# Fitting a nanobody to a Helicobacter epimerase

A phenylalanine stood out from one helix of the target, with another beside it, aliphatic residues nearby and charged side chains around the patch. This was the site addressed by a designed nanobody on UDP-N-acetylglucosamine 2-epimerase from an unclassified Helicobacter. Every structure and binding outcome here was computed, and none was measured.

The target sequence, possibly a single domain of the enzyme: MKNLLFIFGTRPEAIKLAPVILEFKKYPQIYNIIICNTEQQKELSHKALSFFGLEADINLGVMVENQSLSSLQARILVKLEEVFKNHKIDGVFIQGDTMSVFAGALSCFYHKADIFHIEAGLRSYDLLEPFPEEAIRQMVSRITTLHFAPTKKSAKSLKKEGISKDKIYQVGQTGIDALSLLNKKALQNATKFWKSKSVDVIGGGGYSINYCS

The starting nanobody: QVQLVETGGGLVQAGGSLRLSCAASGRTLSSYVVAWFRQAPGTEREFVALILGEWFTKYADSVKGRFVISRDNDKNMAYLQMNSLKSEDTAIYYCGAGDFDDVIGSIDASEIAYWGQGTQVTVSS

Computed backbone of the complex, before any changes:
């Protein structure tokens, strides 16, 4: 049983992660799913989850009016410590380049959980534009285990930055049609990654997940 | 730009079935959320079902387990299979198409960009 954490705080993140959550929920014998909403956009992210028939297991409630980026990051990190105390997390799915994404990735890295980044590899190569998203997404890539890149350009950017080709998966943009492919690739490659770790240690005994479209 | 035409309505006895079709022209439905709404006399249009891509469907509680939405992107068609029909299902049924981002926030008739003309479904008791 692998414990998977999904961390987001905004409507776009919730929308892009929800289909991945739904795909993993088809395999409850293998994956235990924990949905964590930082509530960076509380009502909007909740409505997005509710559209897909999902509800967060954990709501962090991190927004305070006029808080600094540093204060927001610190608040998310501190609140996530309770999540890791109460749950053994094997891996996390994050999407995009918000503070919820960065703090989520850092928390998972500190607790030695694997990090799976959806919409990985977007770059402007100007750290101040967009601010702070460019710096965040570059830093997240440094600690990410598997990268799900939306375009050939983003995949090439990750390779140029020294990320191994076997850790980068090009999954296409996030149109309605592309969401189905993303879901299956995320499931397939996370499963394959953990099976290869089990085979190396135990000499076999894992199992296969068959994908049919 | 997208033009939608519903067919398949008619008169049916309670407990019967009908299959509604929604034919699109002008642009492909594959990039839209497709939804069915219905309107009985003196009421607002109410949500019935939607389909997102080929993988996600959502239904109003009143039709769950009886209605099935589907689509055929090769034919640029969407369908609503209506089973175990009840007299309260009597309405004009409208096919609609909307942008993913608009519809996800709210399942509301105001978020639908394109509508068909509607097809009458009458369920006799």
């Amino acid at each position: 049983m692998k414990n998977l954490l999904f961390i987001f705080g905004t409507r776009p993140e919730a929308i892009k992660l929800a289909p991945v959550i739904l795909e993993f929920k088809k395999y409850p014998q293998i994956y235990n799913i924990i949905i964590c909403n930082t509530e960076q956009q509380k009502e909007l992210s909740h409505k997005a989850l509710s559209f897909f028939g999902l509800e967060a297991d954990i709501n962090l409630g991190v927004m305070v009016e006029n808080q600094s980026l540093s204060s927001l990051q610190a608040r998310i990190l501190v609140k996530l410590e309770e999540v890791f105390k109460n749950h053994k997390i094997d891996g996390v799915f994050i999407q995009g380049d918000t503070m919820s994404v960065f703090a989520g990735a850092l928390s998972c890295f500190y607790h030695k959980a694997d990090i799976f980044h959806i919409e990985a590899g977007l770059r402007s190569y100007d750290l101040l534009e967009p601010f702070p998203e460019e710096a965040i997404r570059q830093m997240v890539s440094r600690i990410t285990t598997l990268h799900f890149a939306p375009t050939k350009k983003s995949a090439k950017s990750l390779k140029k930055e020294g990320i191994s080709k076997d850790k980068i998966y090009q999954v296409g943009q996030t149109g309605i049609d592309a969401l189905s492919l993303l879901n299956k690739k995320a499931l397939q490659n996370a499963t394959k990654f953990w099976k290869s770790k089990s085979v190396d240690v135990i000499g076999g005994g894992g199992y296969s997940i068959n994908y049919c479209s | 730009q997208v033009q939608l035409v519903e067919t398949g309505g008619g008169l049916v006895q309670a407990g019967g079935s009908l299959r509604l079709s929604c034919a699109a022209s002008g642009r492909t439905l594959s990039s839209y959320v497709v939804a069915w709404f219905r309107q009985a006399p003196g009421t607002e249009r109410e949500f019935v079902a939607l389909i997102l891509g080929e993988w996600f469907t959502k239904y109003a509680d009143s039709v769950k387990g009886r209605f099935v939405i589907s689509r055929d992107n090769d034919k640029n068609m969407a369908y609503l299979q209506m089973n175990s029909l009840k007299s309260e299902d009597t309405a004009i049924y409208y096919c609609g198409a909307g942008d993913f981002d608009d519809v996800i926030g709210s399942i509301d008739a105001s978020e639908i960009a394109y509508w068909g003309q509607g097809t009458q479904v009458t369920v006799s008791s």

Residues were numbered sequentially along each chain, not by an antibody scheme, which made that phenylalanine target F51. In the starting model, binder L50 and F56 from CDR2 and I104 and I107 from CDR3 gathered around it, while binder K58 hydrogen-bonded to its backbone. Binder L52, W55 and F100 covered neighbouring hydrophobic surface, and binder D101 paired with target R11. Each mutant was built on the best design so far and compared with it.

## 1. W55Y

The CDR2 substitution W55Y reduced predicted binding and was not kept. The tryptophan had rested against target P19, F52, L179 and S180, and tyrosine reached all of these except F52. Its smaller ring may have covered the patch less well, or its hydroxyl may have suited these largely nonpolar surroundings poorly.

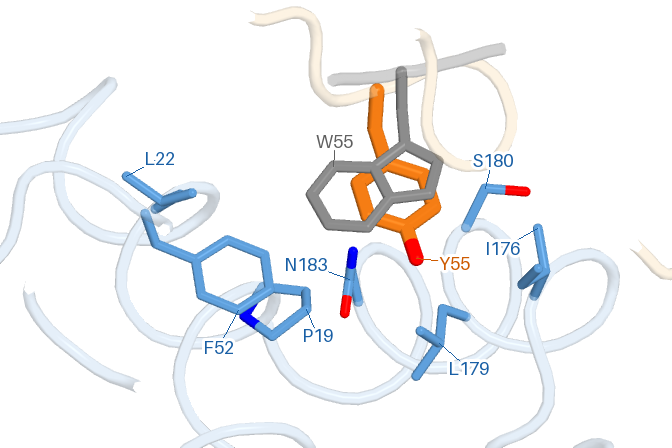
W55Y, with the old side chain in gray, the new one in orange, and target residues including P19, F52, L179 and S180 in blue. Only one of the repeated predictions is pictured each time, with dashes for its possible hydrogen bonds; the text goes by what most predictions agree on, which may be fewer bonds.

## 2. L50G

With L50G, also in CDR2, the modelled interaction became far weaker, and the starting design stayed in place. The leucine had leaned on target F51, whereas the glycine mutant could not be placed reliably on the target. Removing the side chain probably took away hydrophobic support for that ring, and glycine may also have loosened the base of the loop.

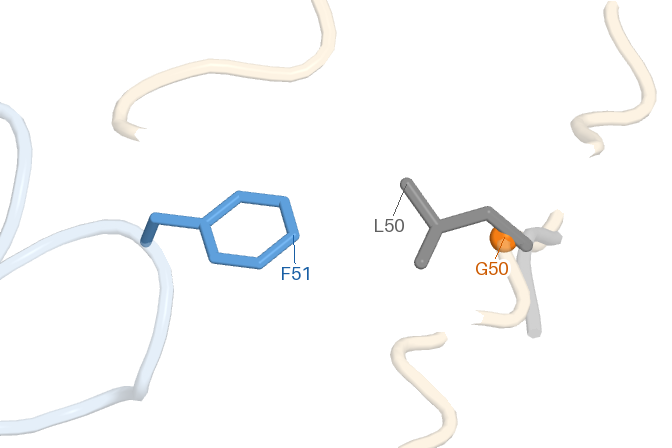
L50G beside target F51.

## 3. Y32F, D101V, I104K and I107R

A mutant combining Y32F in CDR1 with D101V, I104K and I107R in CDR3 underperformed badly in silico and was dropped. Binder Y32 had only grazed target I176, but D101 had formed a salt bridge with target R11. Both isoleucines had touched target F51, with I104 also reaching target I15 and F52.

No dependable binding arrangement emerged. Losing an ion pair while pushing positive charges onto a hydrophobic patch was a plausible cause, although no single substitution could be blamed.

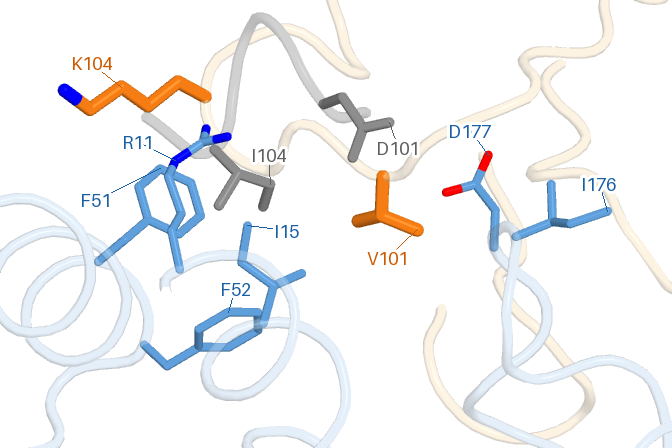
I104K and D101V, with target residues including R11, I15, F51 and F52.

## 4. L52F

L52F in CDR2 was predicted to impair binding, so leucine stayed. It had contacted target F52 and I176, and the new ring added target F51. CDR3 contacts shifted too: binder F100 gained target F51, binder I104 traded target F52 for A48, and binder I107 lost target F51. The larger side chain may have crowded a surface that its neighbours already shared.

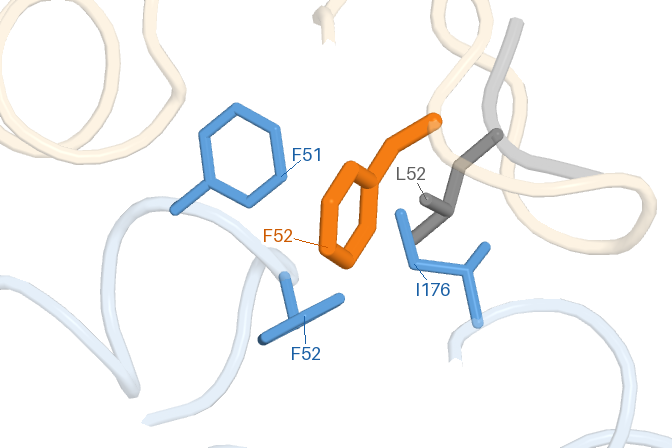
Binder substitution L52F among target F51, F52 and I176.

## 5. G105E

Predicted binding improved with G105E in CDR3, and this mutant became the best design so far. Glycine had made only glancing contact with target R11 and K47, while glutamate formed salt bridges with both. Nearby, binder F100 picked up target F51, and binder I104 moved from target F52 to A48. The gain most likely came from offering a carboxylate to a basic edge of the site.

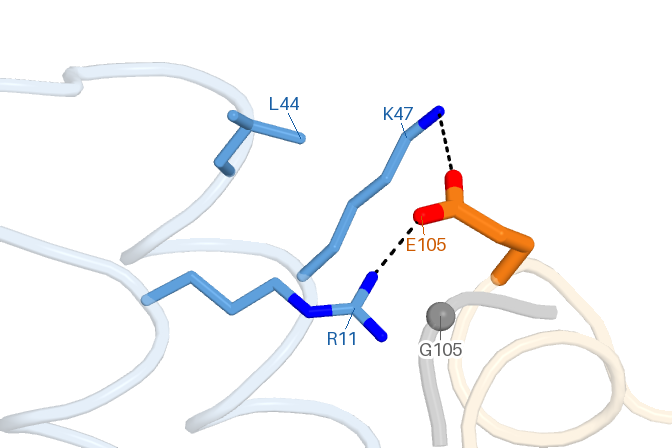
G105E with target R11, L44 and K47.

## 6. L52V

The CDR2 substitution L52V left predicted binding essentially unchanged and was not adopted. Valine kept the contact with target I176 and exchanged target F52 for F51. In this setting, a shorter aliphatic side chain apparently served about as well as leucine.

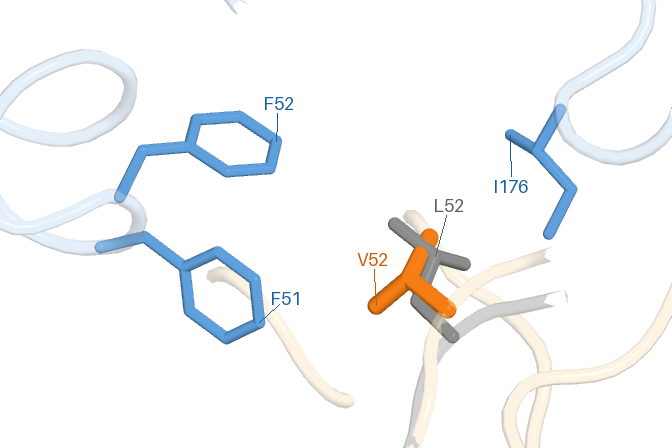
L52V among target F51, F52 and I176.

## 7. F56V

F56V in CDR2 was predicted to be damaging and was set aside. Valine still met target F51 and F52, but it no longer reached target L22, suggesting that the ring's span mattered. Elsewhere, binder S30 gained a hydrogen bond to target D177, and binder E54 formed a salt bridge with target K184 while approaching the like charge of target E23. These mixed polar changes evidently did not compensate.

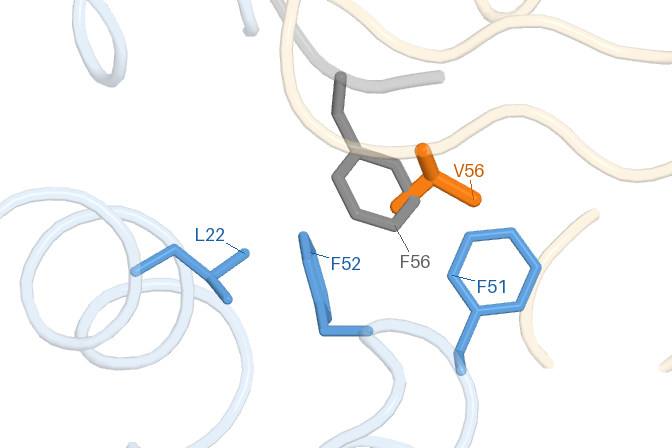
F56V with target L22, F51 and F52.

## 8. W55I and I104F

Together, W55I in CDR2 and I104F in CDR3 sharply reduced predicted binding, and neither was kept. The tryptophan had covered target P19, F52, L179 and S180, and the isoleucine had fitted against target I15, A48 and F51. The mutant gave no trustworthy model of the complex. Too little bulk at the first position, too much at the second, or both could have been responsible.

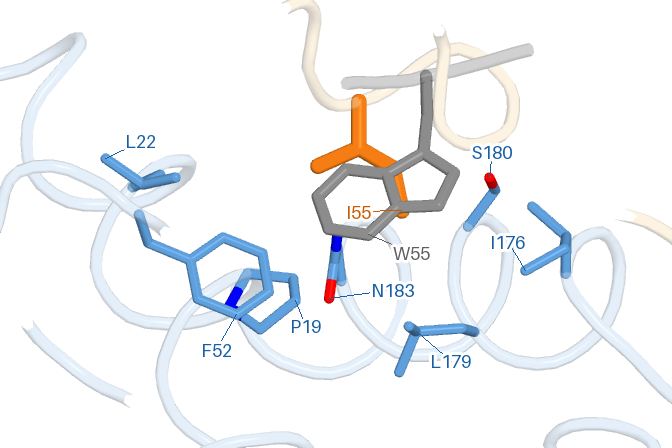
W55I with target residues including P19, F52, L179 and S180.

## 9. S31E, E54D, W55F and F100L

The mutant carrying S31E in CDR1, E54D and W55F in CDR2, and F100L in CDR3 outperformed the best design so far in silico. All four substitutions were carried forward alongside G105E.

Binder E54 had lacked a consistent partner, but the shorter aspartate hydrogen-bonded to target S180 and formed a salt bridge with target K184. Binder F55 held target P19, L179 and S180 and lost F52, as tyrosine had, though without bringing a hydroxyl. Binder L100 kept target F51 but gave up I15, F52 and I176, while binder E31 just brushed target I176. In addition, binder S30 bonded to target D177, and binder V103 met target F51.

The new polar contacts may have outweighed the lost packing, but the individual contributions could not be separated.

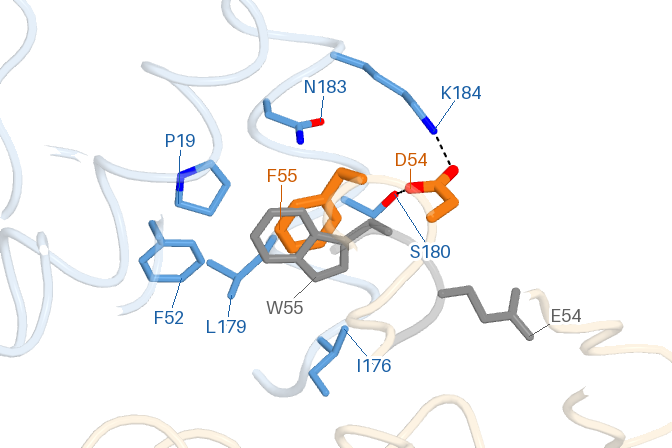
W55F and E54D, with target residues including P19, L179, S180 and K184.

## 10. S30G

S30G in CDR1 was predicted to be tolerated, with no clear gain, so serine was retained. Its hydrogen bond to target D177 disappeared, leaving glycine only skimming target I176 and D177, while binder I104 gained contact with target R11. The hydrogen bond seemed dispensable, perhaps because water could satisfy the same groups.

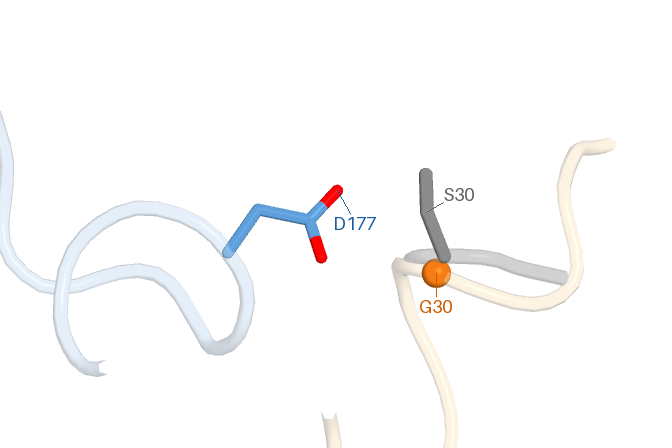
S30G beside target D177.

## 11. V103L and E111K

The modelled interaction grew stronger with the CDR3 pair V103L and E111K, and both joined the best design so far. Valine had rested on target F51, yet leucine hardly touched it. Binder position 111 had no lasting contact before or after, and the only contact gained was between binder I104 and target K47. These contacts did not readily explain the improvement.

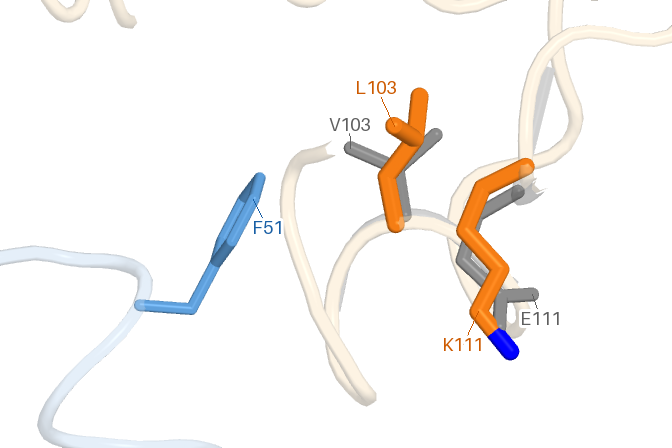
V103L and E111K, shown with target F51.

## 12. F56K

The CDR2 mutant F56K underperformed in silico and was discarded. Lysine lay against target F52 and hydrogen-bonded to its backbone, but lost the ring's contacts with target L22 and F51. Binder K58 settled against target F51, and binder E105 added a backbone hydrogen bond to target K47, without making up the difference. As with valine here, incomplete coverage of the hydrophobic patch was the likely cost.

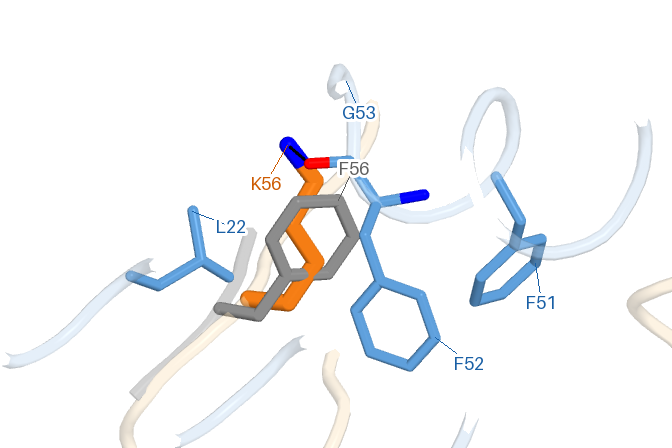
F56K with target L22, F51, F52 and G53.

## 13. L52V

Tried again on the updated design, L52V in CDR2 was predicted to be advantageous and was kept. As before, valine held target I176 and swapped target F52 for F51. This time, binder E31 also settled against target G175 and hydrogen-bonded to the backbone of target I176 and D177.

That glutamate had been absent from mutant 6. The smaller valine may have let it seat more closely, which would explain why one substitution fared differently in two backgrounds, although other positions had changed as well.

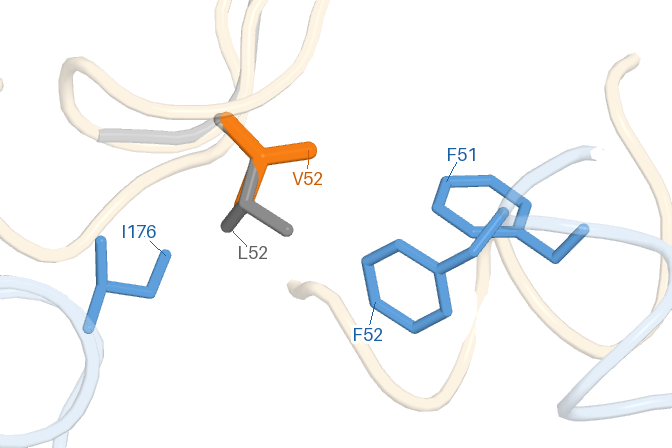
L52V with target F51, F52 and I176.

## 14. Y32Q

Y32Q in CDR1 made no appreciable difference to predicted binding, and tyrosine remained. Both side chains only grazed target I176, so this position appeared to contribute little to the interface.

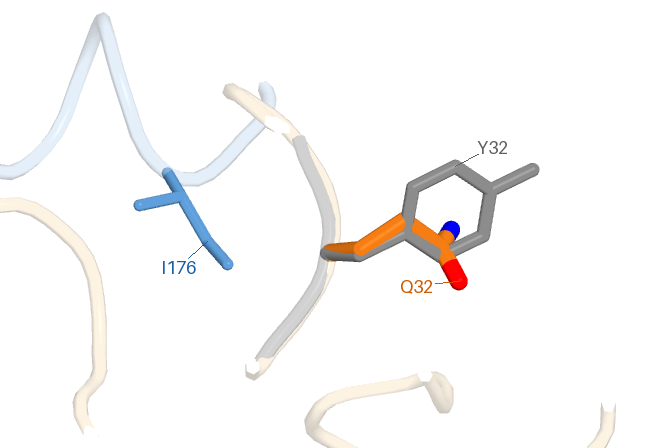
Y32Q near target I176.

## 15. L50F and D101S

Combining L50F in CDR2 with D101S in CDR3 was predicted to impair binding severely, and the pair was rejected. Serine preserved the backbone hydrogen bond to target R11 but lost the salt bridge. Binder F50 touched target F51, as leucine had, and binder L103 now did too. However, binder K58 lost its hydrogen bonds to the backbone of target S50 and F51. The missing charge, displacement by the bulkier ring, or both may have caused the decline.

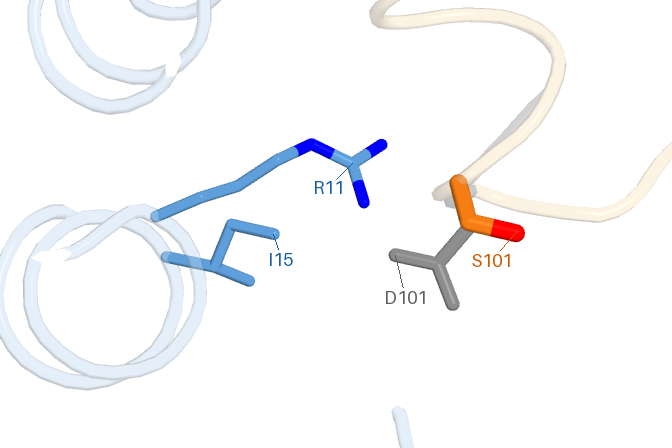
D101S with target R11 and I15.

## 16. V52I and K58Q

Predicted binding fell with V52I and K58Q, both in CDR2, and neither was retained. Isoleucine touched target F51 and I176 just as valine had. Glutamine, however, scarcely reached target F51 and lacked lysine's hydrogen bonds to the backbone of target S50 and F51. That loss was the more visible explanation, though the added bulk at binder position 52 could not be excluded.

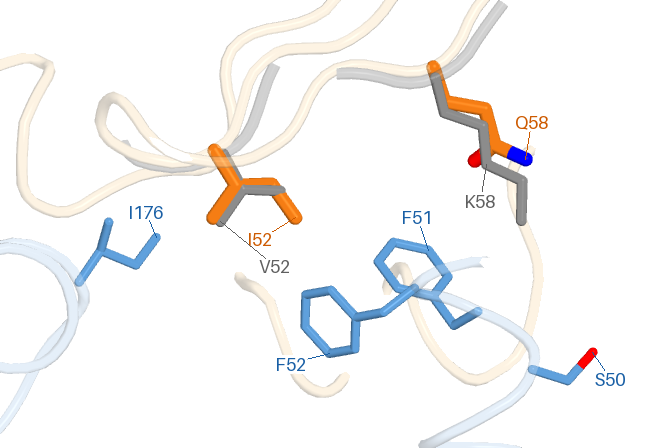
V52I and K58Q with target S50, F51, F52 and I176.

## The resulting design and what the predictions favored

Mutant 13 was the best overall, with a confidently modelled interface and predicted binding far better than at the start. It carried S31E, L52V, E54D, W55F, F100L, V103L, G105E and E111K.

Its sequence: QVQLVETGGGLVQAGGSLRLSCAASGRTLSEYVVAWFRQAPGTEREFVALIVGDFFTKYADSVKGRFVISRDNDKNMAYLQMNSLKSEDTAIYYCGAGDLDDLIESIDASKIAYWGQGTQVTVSS

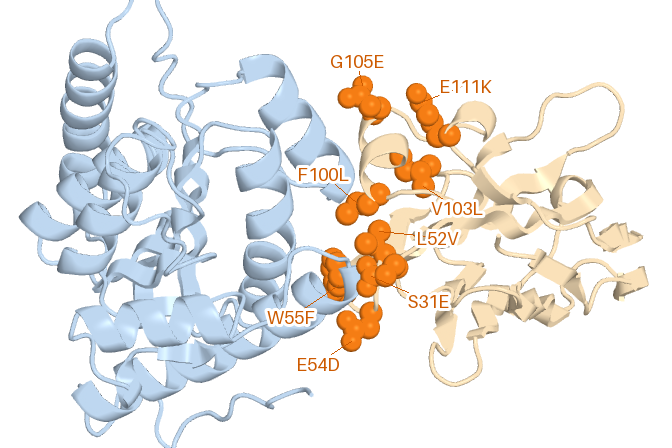
The final complex, with the target in pale blue, the binder in pale orange, and side chains that differ from the start as orange spheres.

The predictions favored a closely fitted hydrophobic centre around target F51 and F52. Aliphatic side chains at binder positions 50, 52, 100, 104 and 107 supplied it, together with a phenylalanine at 56 that extended to target L22. A nonpolar ring at binder position 55 covered target P19 and L179.

Around that centre, they favored complementary charge: in the final model, binder D101 paired with target R11, binder E105 with target K47, and binder D54 with target K184. The target's backbone offered further holds, at S50 and F51 for binder K58 and at I176 and D177 for binder E31, despite the nearby negative charge of target D177. Binder positions 30 and 32 tolerated the single substitutions tried.

The models disfavored glycine at binder position 50, phenylalanine at 52, tyrosine at 55, and valine or lysine at 56. Less directly, the combined mutants argued against charging binder positions 104 and 107 or giving up D101 or K58. Overall, predicted binding was best with nonpolar side chains sized to share the target's phenylalanines, and charged ones placed where a polar partner lay within reach.